An arginine on a loop of the target, a bacterial polymer-forming cytoskeletal family protein, offers a binder both a positive charge to pair with and a long side chain to lie against. The binder here is a helical minibinder of 82 residues. All structures and changes in binding are computed rather than measured.

Target sequence: MRKIAFLASLLALSAAAAADEIELGAVTVRDGHGSSTGKIESDGTVRSSGGSSIGKIEEDGTVRNGSGSSIGKVQSDGTIRNGSGSSIGKVESDGTLRDSHGSSIGRIESDGTVRNSHGSSSGRFEGYREALRHECAAYLFFFNPLHEED

Starting binder sequence: MMKILNRFFKNLVAIYSENWDGKSEEEIREMAEELAEVYFELIKEELGEELTDEKAEDYLSILMEDIDFVEEKIKKLKEAKQ

Predicted starting complex, target first:
């Protein structure tokens, strides 16, 4: 109780200060040639290479387009659903991407490398952390399917 | 679950940023690991009976990897200001 309350007090004060100083948690999305093709900001905002907001991946897994409409969801087990609620794929804990039939269609490696179904590098998430696996998978399924490129 | 992991990450950044000049790296790491213990309990409570041993190991690994990530990034940022 006392230890948790102490940490909670430190957390509230420290979090506010750090959020303004450091942009950790943002991910730059690069294609297979190394060019920036987008960004996932720490608040889940998805941006095009030109900097325009094209969608958002909410903390509850809801995926929204640039108009704010829900277009899908990533569930806590990695299941990816479209706006109608139908499963369209899944991301496994090891980064394997699967389609709705369970076939492997690519992979996000622990260093952020995106591989297509043939095992070739087809992109990269710069700043990738395993805690962002679901957000990065949602990016591939809903905004830019780098895993489908040769 | 993304809420819990995102909050943990933000609090790690705060811990390292606020304490880098006033504490040893070992002291800050210990604070971060204590925070991970708190957040691991929150994850266990959120998942309840859905938490398998494999998932528990995965989430603990994710929390520890985030500590390593933040520590490395803050160190690099401080070195770049030298």
């Amino acid at each position: 109780m006392r230890k948790i309350a102490f940490l909670a007090s430190l957390l509230a004060l420290s979090a506010a200060a750090a959020a303004d100083e450091i942009e950790l948690g943002a991910v730059t999305v690069r294609d297979g040639h190394g060019s920036s093709t987008g960004k996932i900001e720490s608040d889940g905002t998805v941006r095009s290479s030109g900097g325009s907001s094209i969608g958002k991946i909410e903390e509850d897994g809801t995926v929204r387009n640039g108009s704010g409409s829900s277009i899908g969801k990533v569930q806590s087990d990695g299941t990816i659903r479209n706006g109608s609620g139908s499963s369209i794929g899944k991301v496994e804990s090891d980064g394997t991407l699967r389609d709705s039939h369970g076939s492997s269609i690519g992979r996000i490696e622990s260093d952020g490398t995106v591989r297509n179904s043939h095992g070739s590098s087809s992109g990269r998430f710069e700043g990738y952390r395993e805690a962002l696996r679901h957000e990065c998978a949602a990016y591939l399924f809903f905004f830019n399917p780098l895993h489908e490129e040769d | 679950m993304m809420k819990i992991l995102n909050r943990f990450f933000k609090n790690l950044v705060a811990i390292y940023s606020e304490n880098w000049d006033g504490k040893s790296e070992e002291e800050i790491r210990e604070m971060a690991e204590e925070l991970a213990e708190v957040y691991f309990e929150l994850i266990k409570e959120e998942l309840g009976e859905e938490l398998t041993d494999e998932k528990a190991e995965d989430y603990l690994s994710i929390l520890m990897e985030d500590i390593d990530f933040v520590e490395e990034k803050i160190k690099k940022l401080k070195e770049a200001k030298q």

That arginine, target R129, initially forms a salt bridge with binder D66 and touches binder F9 and F69. Binder F9, V13 and K73 gather around target L24, binder L5 and I62 meet target A131, and binder M2 and K3 rest against target E59. Mutations are always in the binder, and each variant is compared with its parent, the best design so far.

## Variant 1: F9V, E34R

When F9V and E34R are introduced, the predicted complex is far weaker. In the parent, F9 on helix 1 spans target L24, G25 and R129, while E34 on helix 2 has no stable contact. The variant cannot be placed reliably on the target. Valine may be too short to fill the ring's space, although E34R could also contribute. The parent is kept.

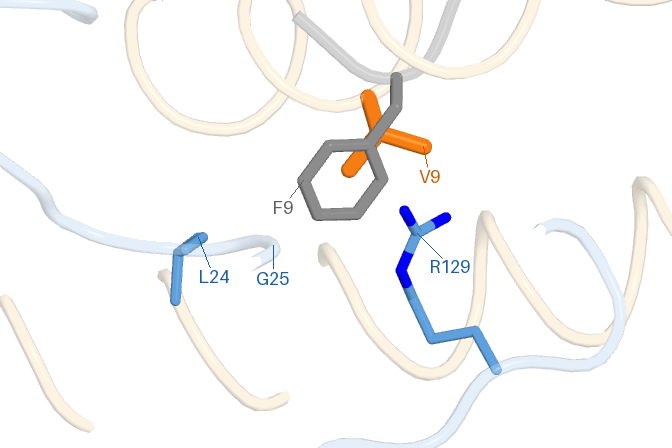
F9V laid onto the parent's pose near target L24, G25 and R129, with the old side chain gray, the new one orange and target residues blue. Only one of the repeated predictions is pictured each time, with dashes for its possible hydrogen bonds; the text goes by what most predictions agree on, which may be fewer bonds.

## Variant 2: N6R, N11L, K81Q

The N6R, N11L and K81Q variant is predicted to bind much less strongly. N6 on helix 1 only grazes target E59 and E135, and neither N11 on that helix nor K81 on helix 3 engages the target steadily. Arginine would seem to suit those glutamates, but no dependable binding arrangement emerges, so the contacts leave the loss unexplained. All three mutations are dropped.

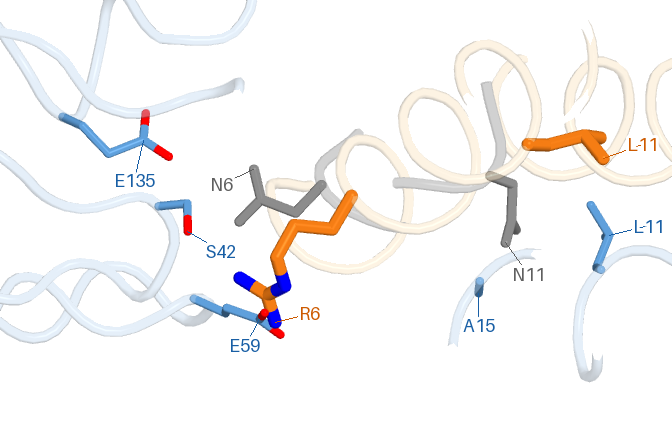
N6R and N11L laid onto the parent's pose, with target L11, A15, S42, E59 and E135.

## Variant 3: A14M, Y39H, D58E

With A14M, Y39H and D58E, computed affinity is greatly diminished. A14 on helix 1 and Y39 on helix 2 lack stable target contacts, and D58 on helix 3 just brushes target S93. The variant has no well-defined position on the target, perhaps because the binder's own helical packing is disturbed. The parent stands.

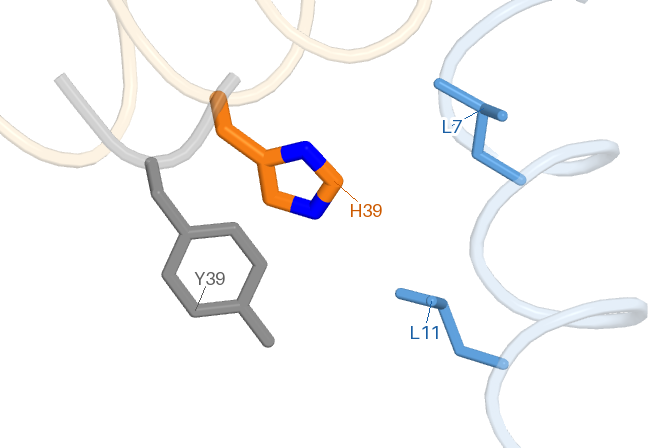
Y39H laid onto the parent's pose, with target L7 and L11.

## Variant 4: F9Y, E65D

If the binder is given F9Y and E65D, it is expected to bind far worse. Tyrosine adds a hydroxyl to the ring lying against target L24, G25 and R129, and aspartate shortens a helix 3 side chain that skims target E130. The variant's placement is uncertain. Burying a hydroxyl may be costly, and both this result and F9V fit a preference for phenylalanine, though neither isolates it. Both mutations are discarded.

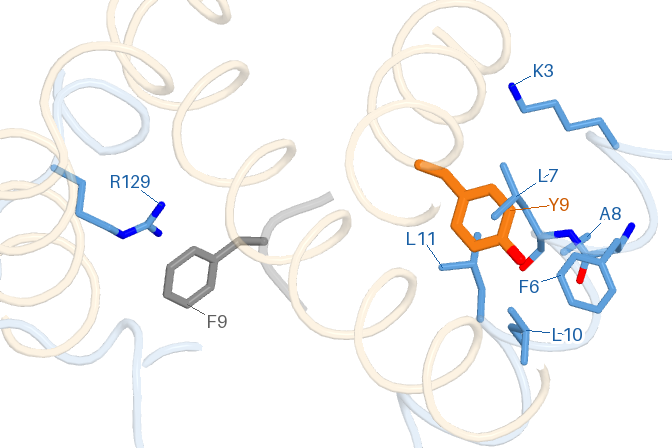
F9Y laid onto the parent's pose, with target residues including F6, L7, L10 and R129.

## Variant 5: K78M, K81S

Introduced into this binder, K78M and K81S are a large improvement for predicted binding. Both sit near the end of helix 3, without steady target contact before or after. The binder shifts, and its I62 gains contact with target E130. Removing the lysines' charges may favor this placement indirectly, but no direct contact of theirs explains the gain. This variant becomes the parent.

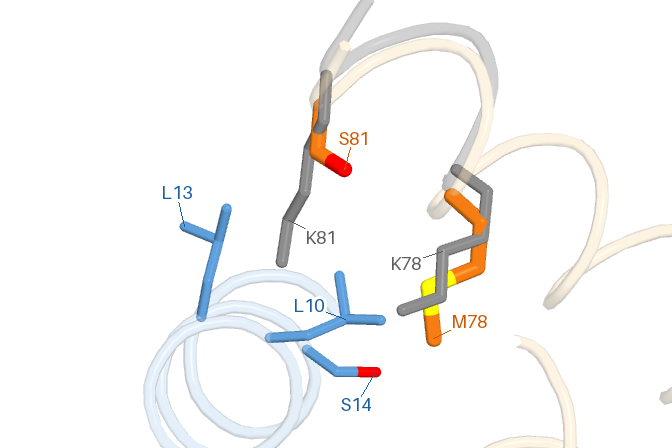
K78M and K81S, with the old binder laid onto the new pose and target L10, L13 and S14 drawn.

## Variant 6: M2I, N6R

The M2I and N6R variant forms a much looser modelled complex than the parent. M2 on helix 1 reaches target E59, G61, V74, H134 and E135, whereas the shorter, branched isoleucine keeps only H134. Binder N6 hydrogen-bonds to target E59; arginine instead leans on E59, hydrogen-bonds to the target I57 backbone and forms a salt bridge with target E135. Lost packing at position 2 may outweigh those additions here. The parent is kept.

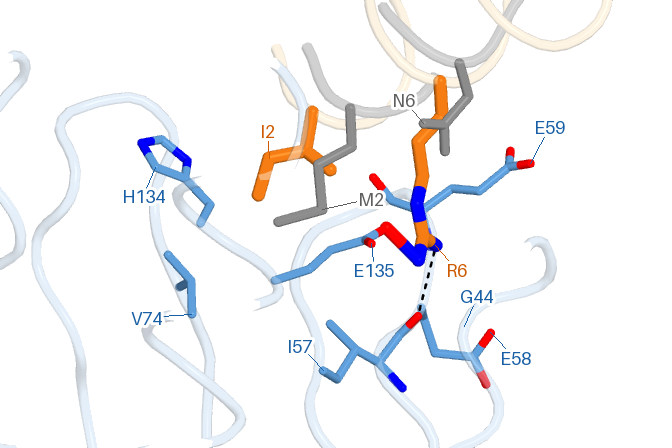
M2I and N6R, with target residues including I57, E59, V74, H134 and E135.

## Variant 7: N6R, D66E, K73Q

When N6R, D66E and K73Q are introduced, the predicted complex is tighter. In place of the asparagine's hydrogen bond to target E59, R6 bonds to the backbones of target D43 and I57, lies against E59 and forms a salt bridge with E135. Arginine's long, cationic side chain suits such backbone carbonyls and acids. On helix 3, E66 preserves the salt bridge to target R129, and Q73 the contact with target L24.

The binder also moves: M1 and K3 gain backbone hydrogen bonds with target S76 and E59, respectively, and M2 exchanges target G61 for I57. The R6 network is a plausible contributor, although it is not isolated. All three mutations are carried forward.

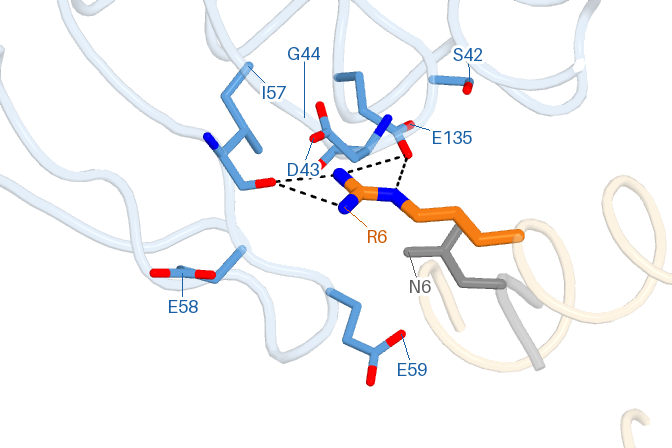
N6R, with target residues including D43, I57, E59 and E135.

## Variant 8: M1Y, Q73Y

The M1Y and Q73Y variant is predicted to bind much less strongly. At the binder's N terminus, tyrosine still touches target S76 and adds H134, but the backbone hydrogen bond to S76 disappears. Y73 remains against target L24, and binder E66 gains packing with target R129 as the pose changes. The bulky rings may displace the binder at a cost that extra contact does not repay. Neither is retained.

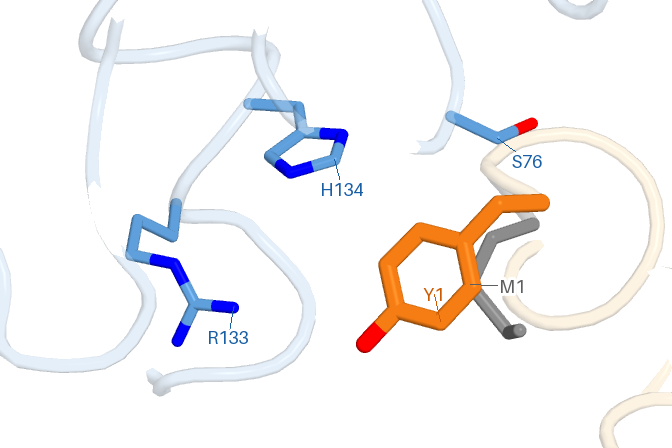
M1Y, with target S76, R133 and H134.

## Variant 9: M2I, L51F

With M2I and L51F, computed affinity improves over the parent. Isoleucine gives up target I57 and V74 but holds E59, H134 and E135. Position 51, in a binder loop, has no steady target contact as either residue. Binder M1 gains target H134, while R6 loses packing against target E59 and E135 but keeps its salt bridge. Isoleucine retains more contact than in variant 6, suggesting that its effect depends on context, though F51 could also help indirectly. This variant becomes the parent.

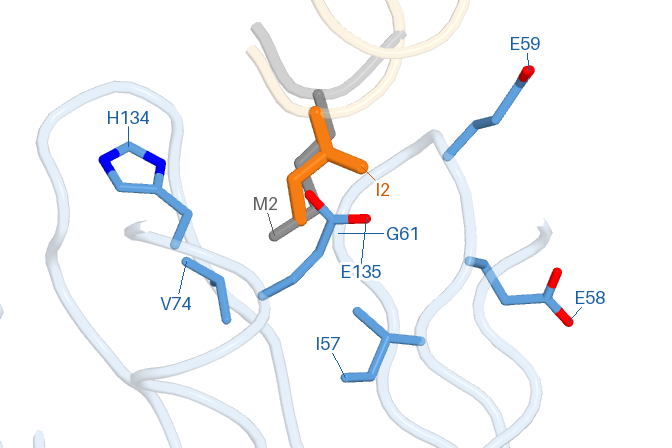
M2I, with target residues including I57, E59, V74, H134 and E135.

## Variant 10: A14I, I15M

If the binder is given A14I and I15M, it is expected to bind about as well. Neither helix 1 position holds a stable target contact before or after, which may explain why these hydrophobic exchanges are tolerated. The parent stays.

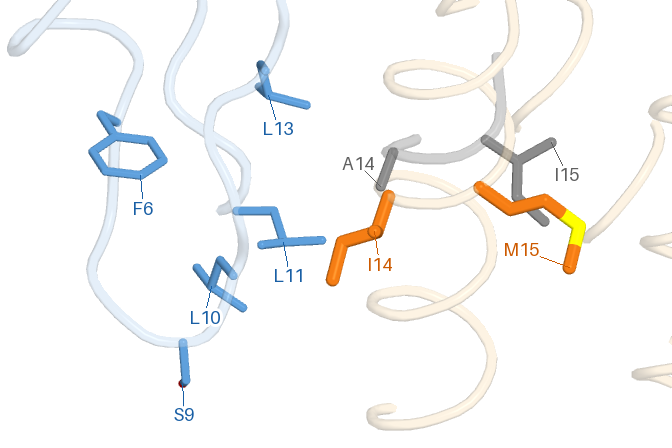
A14I and I15M, with target F6, S9, L10, L11 and L13.

## Variant 11: E65T, Q73E

Introduced together, E65T and Q73E are roughly neutral for predicted binding. Binder E65 lies along target R129 and hydrogen-bonds to the target E130 backbone. Threonine loses both interactions, while E73 keeps the contact with target L24 in a shifted pose. The E65 contacts therefore seem dispensable, unless E73 compensates. Neither mutation is adopted.

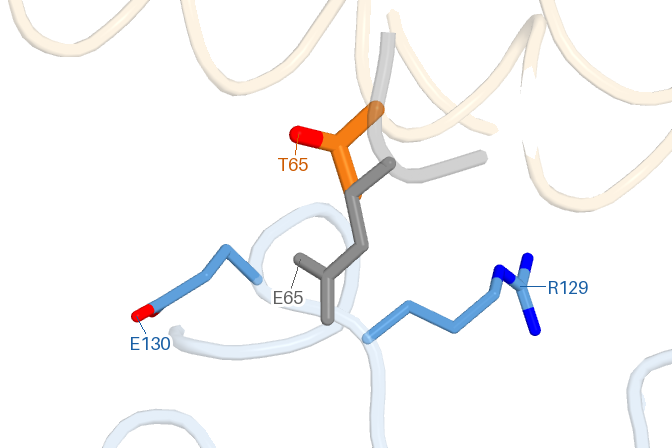
E65T, with target R129 and E130.

## Variant 12: K10L, E65R

The modelled complex of the K10L and E65R variant is about as tight as the parent's. On helix 1, leucine touches target E21 as lysine does, suggesting that positive charge is unnecessary there. R65 trades the glutamate's interactions for glancing contact with target S110 and E130. The binder shifts, bringing its D58 against target S93 but also near the like charge of target E130. These effects may offset one another, and the parent is kept.

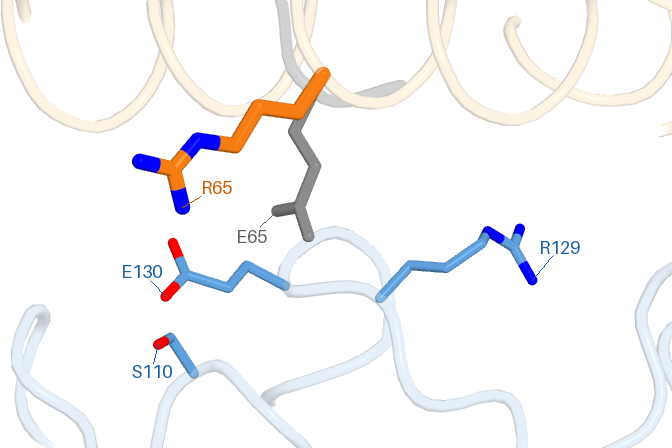
E65R, with target S110, R129 and E130.

## Variant 13: N11L, F69W

When N11L and F69W are introduced, predicted binding is essentially no different. Position 11 still lacks a stable contact. On helix 3, F69 touches target R129, and the larger tryptophan reaches target L24 as well. In the adjusted pose, binder D58, E66 and L77 gain packing with target S93, R129 and L24, respectively, while binder E65 loses its packing with R129. The added contact brings no evident benefit, and the parent stands.

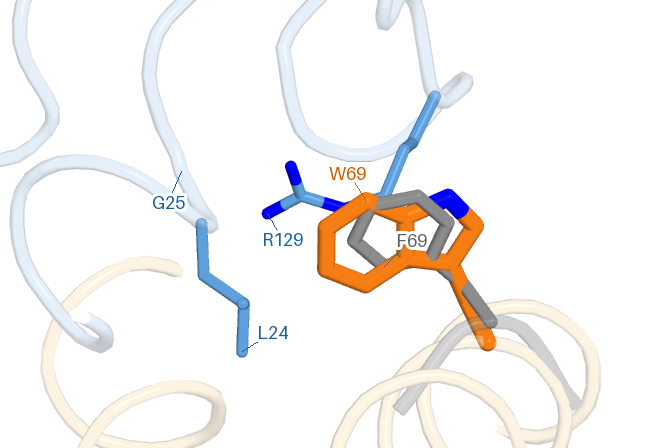
F69W, with target L24, G25 and R129.

## Variant 14: N11W, Q73W

The N11W and Q73W variant is predicted to bind far less strongly. In the parent, Q73 rests against target L24 and N11 has no steady partner; the variant cannot be positioned with confidence. Together with Q73Y, this suggests that large rings fit poorly at position 73, although each comes with another mutation. Both tryptophans are dropped.

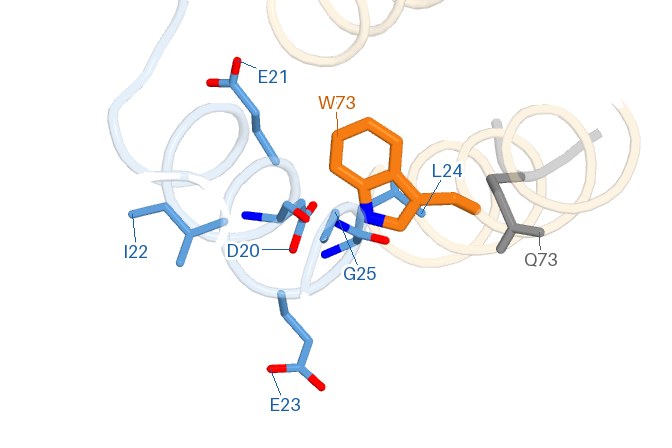
Q73W laid onto the parent's pose, with target D20 through G25.

## Variant 15: K10R, L60A, E66D

With K10R, L60A and E66D, computed affinity falls sharply. The parent's K10 touches target E21, its E66 pairs with target R129, and its L60 on helix 3 has no stable target contact. No reliable complex emerges for the variant. Aspartate at 66 forms the salt bridge in earlier parents, so shortening alone is an incomplete explanation; L60A might weaken the binder's fold, or K10R might fit poorly. The parent is kept.

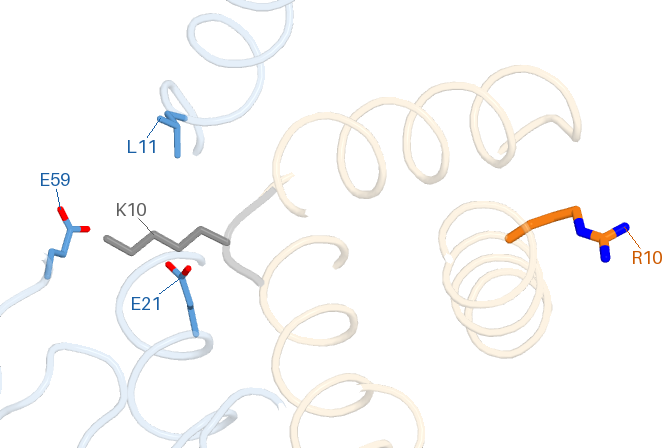
K10R laid onto the parent's pose, with target L11, E21 and E59.

## Variant 16: A14R, E65R

If the binder is given A14R and E65R, it is expected to bind much as the parent does. Position 14 still has no steady contact, and R65 gives up the glutamate's interactions, only brushing target E130. As the binder shifts, its E66 gains packing with target R129 and its D58 approaches the similarly charged target E130. Position 65 again appears tolerant. Neither mutation is adopted.

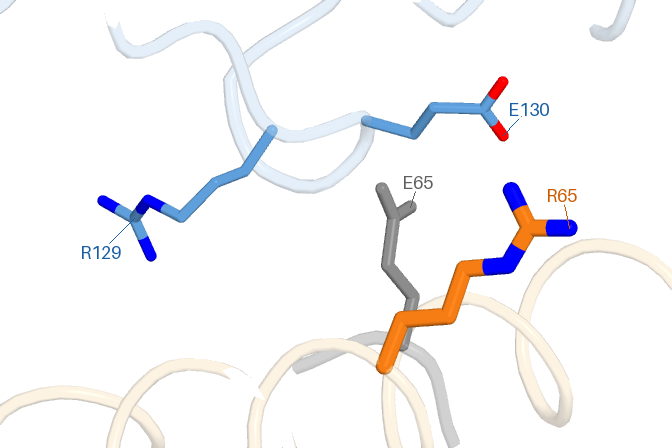
E65R, with target R129 and E130.

## The resulting design

The best design is variant 9, which carries M2I, N6R, L51F, D66E, K73Q, K78M and K81S. It is predicted to bind far better than the starting binder, with a confidently modelled interface.

Final binder sequence: MIKILRRFFKNLVAIYSENWDGKSEEEIREMAEELAEVYFELIKEELGEEFTDEKAEDYLSILMEEIDFVEEQIKKLMEASQ

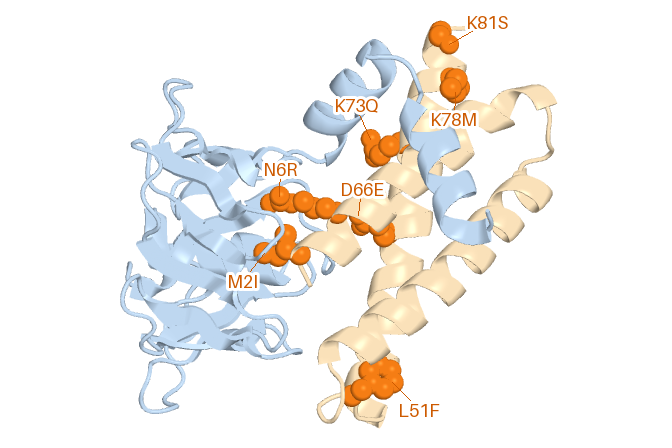
The whole final complex, with the target pale blue, the binder pale orange and side chains that differ from the start as orange spheres.

The predictions favor a binder whose first helix brings positive charge and hydrogen bonds to the target's acidic patch. Binder R6 reaches target E135 and the D43 and I57 backbones, binder R7 pairs with target E59, and the backbones of binder M1 and K3 bond to target S76 and E59. A hydrophobic side chain at position 2 lies against target E59, H134 and E135. Context matters, since both N6R and M2I appear in gains and in losses.

Around target R129 and L24, the favored design has phenylalanine at 9, an acid at 66, an aromatic ring at 69 and a flexible polar side chain at 73, while binder L5 and I62 cover target A131. It also replaces the lysines at 78 and 81 with uncharged residues, and it tolerates varied side chains at 14 and 65. With the caution that no mutation is tested alone, the predictions argue against valine or tyrosine at 9, tyrosine at 1 and large aromatic rings at 73.